# Tuning a minibinder against a Pseudoalteromonas orphan protein

The starting design is a 93-residue minibinder that rests its second and third helices against a largely helical patch on its target, an orphan protein from Pseudoalteromonas.

Target sequence: MNQAVLFNDDVSFDAQLQQLTFSAMANGQLIQCVIELTNFKLANKNEALVYFQLYKFDYEELAEQLIEDEEYDDNGLIVITQEF

Starting binder: GEEEERAFLAEIRGMTIEQAERKLAMYQQQLSNAIIRDAESEREFEEALANASGEDRDEVIADYEAADALYVGAIEGFALKIENTLMVLAEKQ

Co-folded model of the target and the binder:
Amino acid sequence: MNQAVLFNDDVSFDAQLQQLTFSAMANGQLIQCVIELTNFKLANKNEALVYFQLYKFDYEELAEQLIEDEEYDDNGLIVITQEF
Amino acid sequence: GEEEERAFLAEIRGMTIEQAERKLAMYQQQLSNAIIRDAESEREFEEALANASGEDRDEVIADYEAADALYVGAIEGFALKIENTLMVLAEKQ
């Protein structure tokens, strides 16, 4: 039963790293998800929030699959490199 | 491009009809949300422009154009995903 992944509304953006970060609760654990962008640049937080809101369903679906498959990196993070 | 579209079609073709129908519903919701948010962004831009002067107007315009490019690209992308998913669903039936 895969009803246990709940995403928080807590996205943040690091402009220098070009990373968006959001969190999920799965099996009583807080999991950090990081989107790493390499092929385009978001100029500021407003653009990053627009981008994330547009593709939120896609990113949550990717994160859920990675969590289900236990594909955590060495630091326990879910790292997503897919761009839209 | 052509490789991305081919990969997308392969993914949908690998799904059950029920899974593809859920993806269709998701893409339709994404398209609707993007259209609504684009319209809201345009109204916000008109208000910001009316309240801006001098160099501030140039920044308001640039910010809107950047956001609009994101909305337009997303709308086009979701529309294409809907079209291709419908085509695959027709093939399965």

All structures and effects on binding here are computed, not measured.

On binder helix 2, Met26, Gln29 and Gln30 gather around target Phe57. Gln30 also hydrogen-bonds to target Asp58, and Lys23 forms a salt bridge with target Glu61. On helix 3, Ala66, Leu70, Tyr71, Ala74 and Phe78 cover a strip formed by target Glu47, Val50, Leu54 and Tyr55.

Each round changes binder residues in the current lead, initially this design, and is compared with that lead.

## Round 1: K23V/L70S/Y71H

Q: Is K23V/L70S/Y71H a gain or a loss for binding?

A: A large predicted loss. The variant has no reliable placement. Removing the salt bridge to target Glu61 and making two contacts with target Val50 more polar could both contribute.

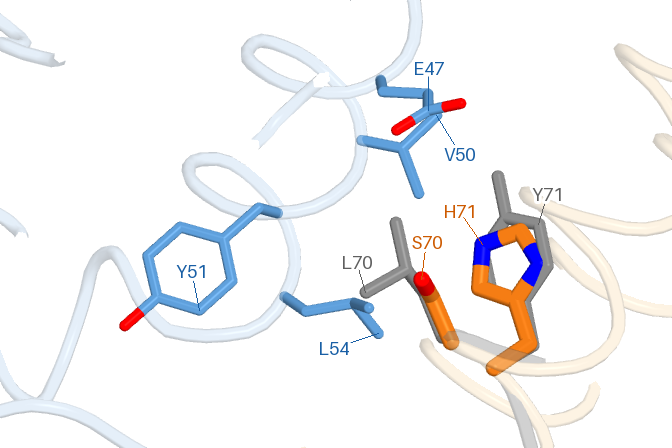
L70S and Y71H overlaid on the earlier pose, with old side chains gray, new ones orange, and target Glu47, Val50, Tyr51 and Leu54 blue. In every panel, a dashed line is a polar contact in that particular model; only those that persist from model to model count as bonds in the text.

## Round 2: L70V

Q: Is L70V a gain-of-affinity substitution?

A: No, predicted affinity falls sharply. The shorter valine still meets target Glu47 and Val50 and adds Tyr51, while binder Gln29 leaves target Phe57. These small shifts hardly explain the drop.

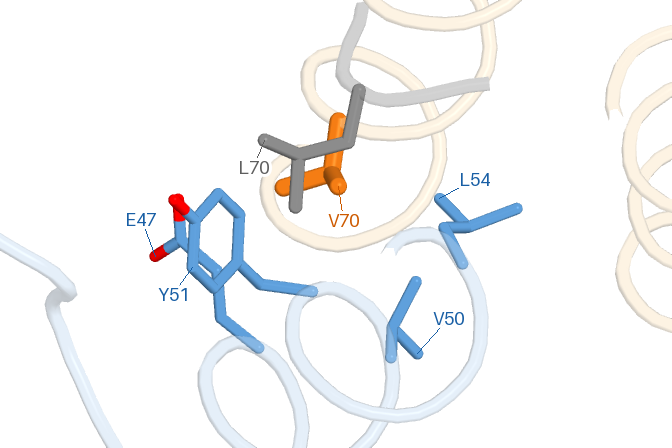
L70V beside target Glu47, Val50, Tyr51 and Leu54.

## Round 3: E42K

Q: Does E42K improve affinity for the target?

A: No, computed affinity is about steady, and the substitution is left behind. Neither side chain makes lasting target contact from this helix 2 site, which probably makes the charge reversal harmless.

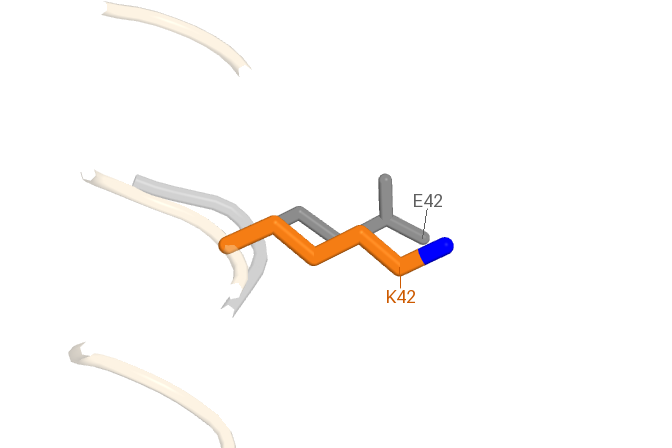
E42K, with no target residue near enough to draw.

## Round 4: R37W

Q: Does binding gain or lose with R37W?

A: It gains in the prediction, and this becomes the current lead. Arginine had no stable partner on the target, whereas tryptophan reaches from helix 2 to target Gln53 and Leu54. Its broad ring plausibly buries more nonpolar surface.

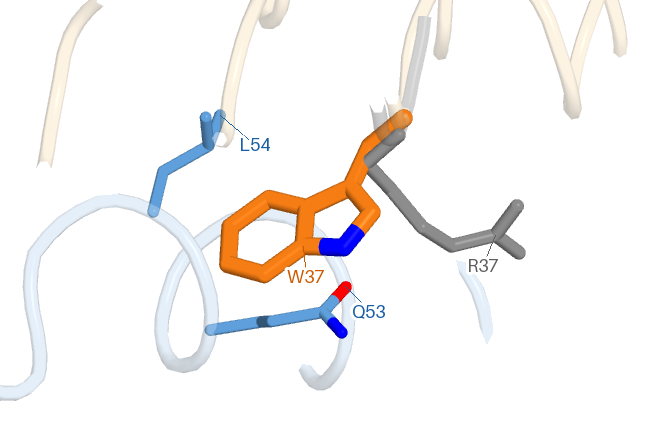
R37W beside target Gln53 and Leu54.

## Round 5: M26L/Q30R/Y71L

Q: Is M26L/Q30R/Y71L a gain-of-affinity combination?

A: No, modelled affinity drops steeply. No dependable pose emerges, leaving the cause open. The original residues supplied packing against target Phe57, Val50 and Leu54, plus the hydrogen bond to Asp58.

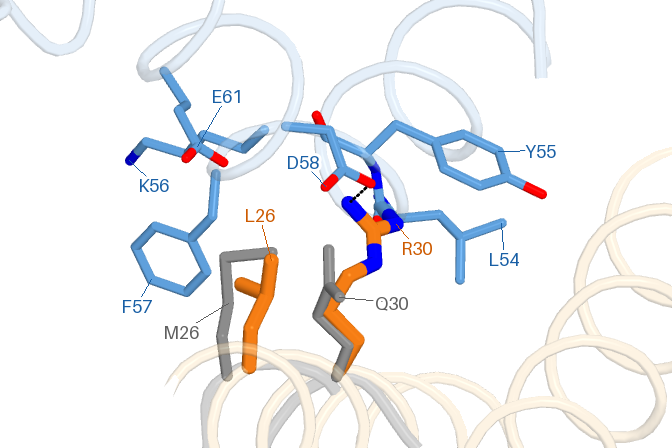
Q30R and M26L near target Phe57, Asp58 and Glu61.

## Round 6: L70R/G73W/F78W

Q: Does L70R/G73W/F78W improve affinity?

A: No, predicted affinity drops. On helix 3, Arg70 forms a salt bridge with target Glu47, Trp73 reaches target Phe84, and Trp78 adds target Leu54. However, position 70 leaves target Val50 and binder Gln30 leaves target Phe57, losses that may outweigh the additions.

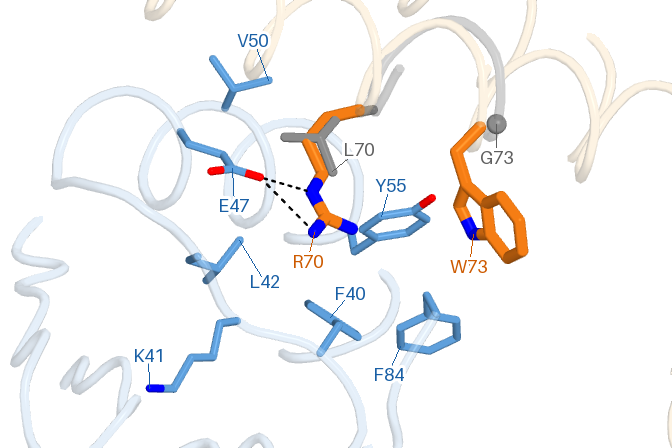
L70R and G73W among target Phe40, Glu47, Val50, Tyr55 and Phe84.

## Round 7: Q29F/Q30M/G73A

Q: Is Q29F/Q30M/G73A a gain or a loss?

A: A heavy computed loss, with the binder's placement uncertain. Both glutamines lay against target Phe57, and methionine cannot reproduce binder Gln30's hydrogen bond to target Asp58, one possible cost among several.

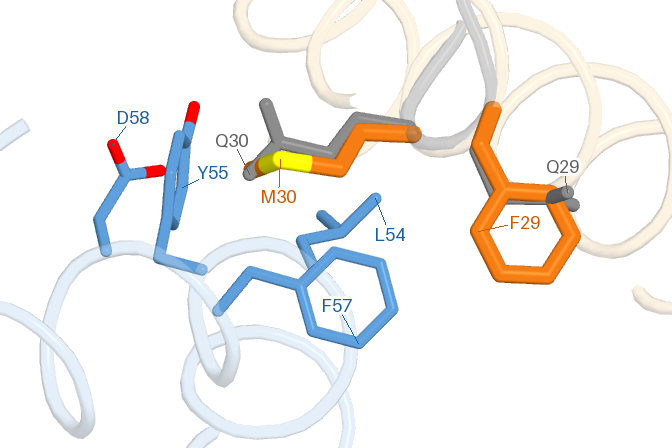
Q30M and Q29F overlaid on the earlier pose, near target Phe57 and Asp58.

## Round 8: W37T/L70I/Y71N

Q: Is W37T/L70I/Y71N an affinity-raising combination?

A: No, it greatly reduces predicted affinity. The small, polar Thr37 and Asn71 only graze the target where aromatic rings had covered its Leu54, and binder Ile70 loses target Val50. Thinner hydrophobic packing is the likely cause.

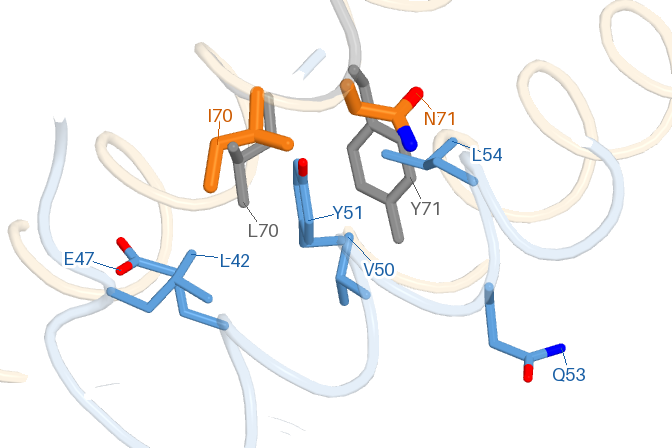
L70I and Y71N facing target Glu47, Val50, Tyr51 and Leu54.

## Round 9: M26V/Q30I/W37H

Q: Does M26V/Q30I/W37H strengthen binding?

A: No, modelled binding is much weaker. The binder docks differently: positions 26 and 30 trade target Phe57 for Phe40, while His37 keeps target Leu54. The hydrogen bond to target Asp58 disappears, and it may have helped orient helix 2.

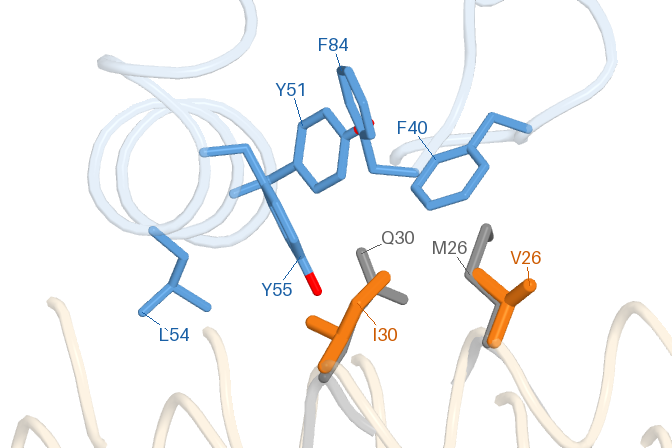
Q30I and M26V near target Phe40 and Tyr51, with the old binder overlaid on the new pose.

## Round 10: A66G/A67I/K81R

Q: Would you call A66G/A67I/K81R a gain or a loss?

A: A predicted gain, and all three join Trp37 in the current lead. On helix 3, Ile67 reaches target Glu47 and Val50, which alanine did not steadily touch. Arg81 forms a salt bridge with target Asp58, which lysine only brushed, while Gly66 eases off target Glu47. Both packing and charge pairing may help, but their shares cannot be separated.

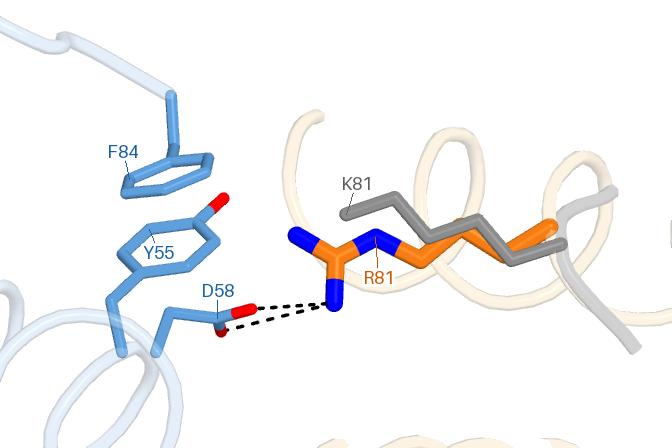
K81R beside target Tyr55, Asp58 and Phe84.

## Round 11: L70E/G73A/F78N

Q: Is L70E/G73A/F78N a gain-of-affinity combination?

A: No, computed affinity plunges. Binder Glu70 replaces nonpolar packing with a negative charge near target Glu47, probably repelling it. Asn78 gives up the ring's contacts with target Leu54 and Tyr55, while position 73 stays peripheral.

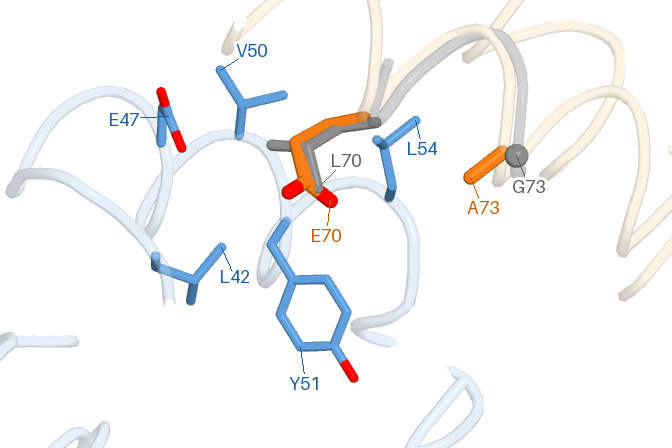
L70E and G73A near target Leu42, Glu47, Val50 and Tyr51.

## Round 12: L70I

Q: Does L70I alone improve affinity?

A: No, predicted affinity is roughly unchanged, so leucine stays. Isoleucine keeps target Glu47 and Tyr51 but loses Leu42 and Val50, perhaps offset by binder Ala74 meeting target Tyr55. Given valine's earlier result, side-chain size may matter more here than branching.

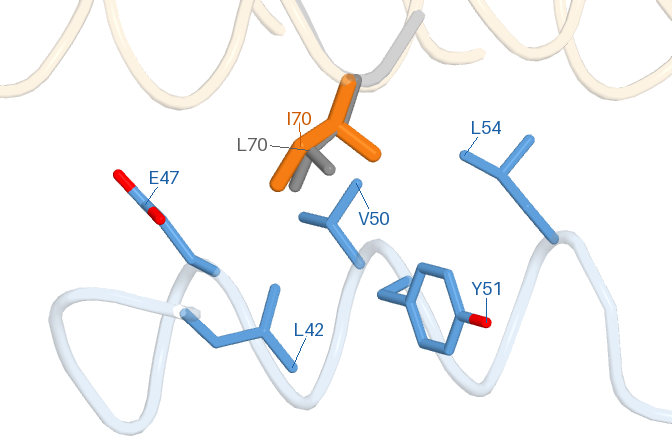
L70I among target Leu42, Glu47, Val50 and Tyr51.

## Round 13: G66D

Q: Is G66D a gain or a loss for binding?

A: A large modelled loss. Glycine just skimmed target Glu47, but with aspartate the binder adopts another pose, placing this residue against target Phe40. Repulsion between the two acids is a plausible trigger.

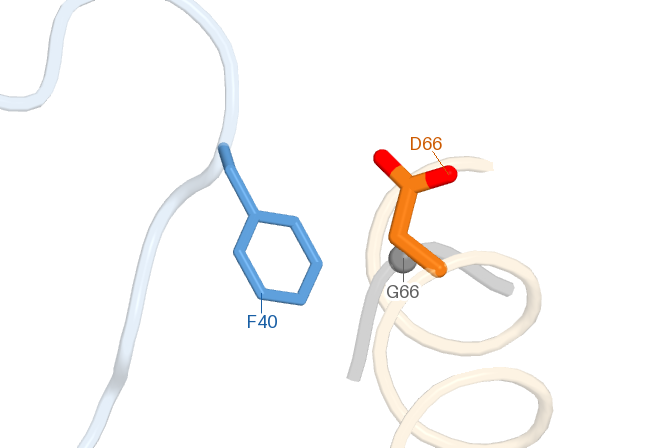
G66D beside target Phe40, with the old binder overlaid on the new pose.

## Round 14: Q30R/I67N/F78H

Q: Is Q30R/I67N/F78H an affinity-raising combination?

A: No, expected affinity is far lower. Binder Arg30 pairs with target Asp58 and lies against Phe57, which binder Met26 no longer touches. Asn67 and His78 only skim the target, so the new salt bridge apparently cannot repay the lost packing.

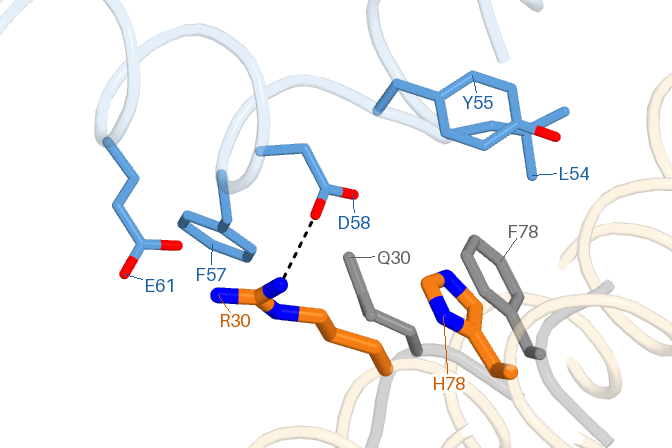
Q30R and F78H near target Leu54, Tyr55, Phe57 and Asp58.

## Round 15: L70I/A74L/F78W

Q: Does L70I/A74L/F78W tighten binding?

A: No, predicted binding weakens greatly, and no trustworthy pose is found. Since L70I alone is tolerated, suspicion falls on extra bulk at binder positions 74 and 78, which may crowd target Leu54.

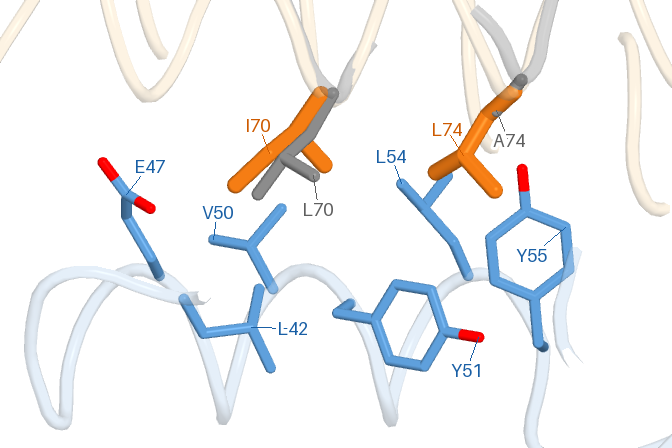
L70I and A74L overlaid on the earlier pose, near target Val50, Tyr51, Leu54 and Tyr55.

## Round 16: G66A/F78D/R81S

Q: Does binding gain or lose with G66A/F78D/R81S?

A: It is predicted to lose. Binder Asp78 gives up packing against target Leu54 and Tyr55, and Ser81 drops the salt bridge to target Asp58. These probably matter more than Ala66, which, like glycine, only grazes target Glu47.

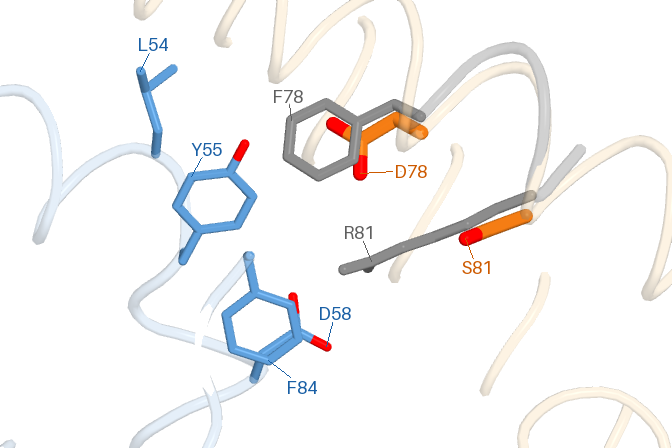
F78D and R81S near target Leu54, Tyr55, Asp58 and Phe84.

## Round 17: A74V/F78A/R81E

Q: Is A74V/F78A/R81E a gain-of-affinity combination?

A: No, computed affinity falls a long way. With no credible pose, the reasons are tentative: Val74 adds bulk beside target Leu54, Ala78 removes a ring, and Glu81 could repel target Asp58.

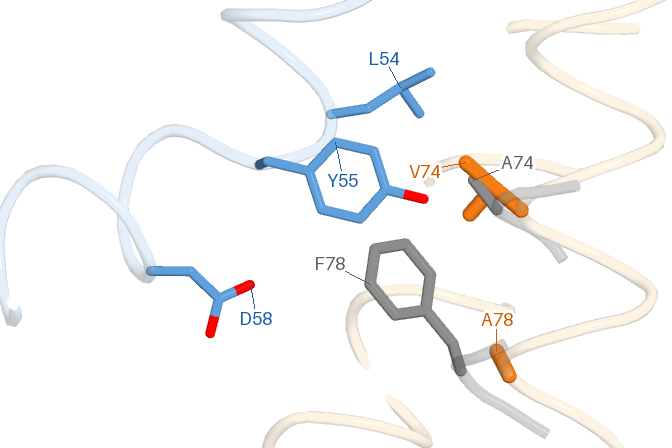
A74V and F78A near target Leu54, Tyr55 and Asp58.

## The resulting design

The best design overall comes from round 10 and carries R37W/A66G/A67I/K81R. Its predicted binding is far better than the starting design's, and its interface is modelled with confidence.

Final binder: GEEEERAFLAEIRGMTIEQAERKLAMYQQQLSNAIIWDAESEREFEEALANASGEDRDEVIADYEGIDALYVGAIEGFALRIENTLMVLAEKQ

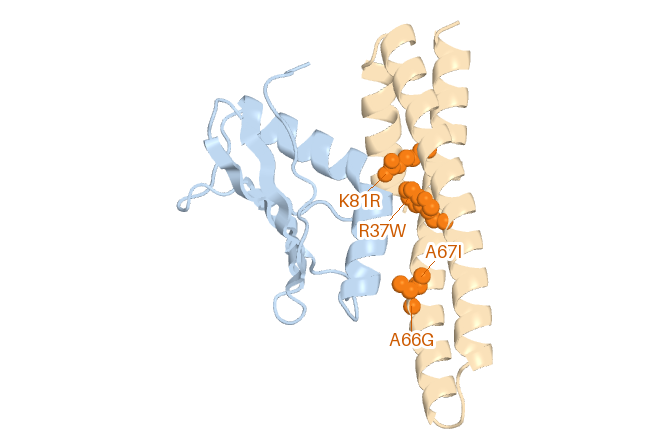
The final complex, with the target pale blue, the binder pale orange and side chains that differ from the start as orange spheres.

## What this target wants

The predictions favor hydrophobic cover over target Val50, Tyr51, Leu54 and Tyr55. The binder supplies it with aromatic rings at 37, 71 and 78, isoleucine at 67, leucine or isoleucine at 70, and a small alanine at 74. Only Trp37 shows its benefit as a lone substitution.

Alongside that patch, the favored design keeps Met26 against target Phe57, Gln30 hydrogen-bonded to target Asp58, and positive charges at 81 and 23 paired with target Asp58 and Glu61.

The predictions disfavor valine at binder position 70 and aspartate at 66. Less directly, combined substitutions argue against acids at 70 or 81, extra bulk at 74, and small or polar replacements for the aromatic rings. Here, new salt bridges do not appear to compensate for lost hydrophobic packing.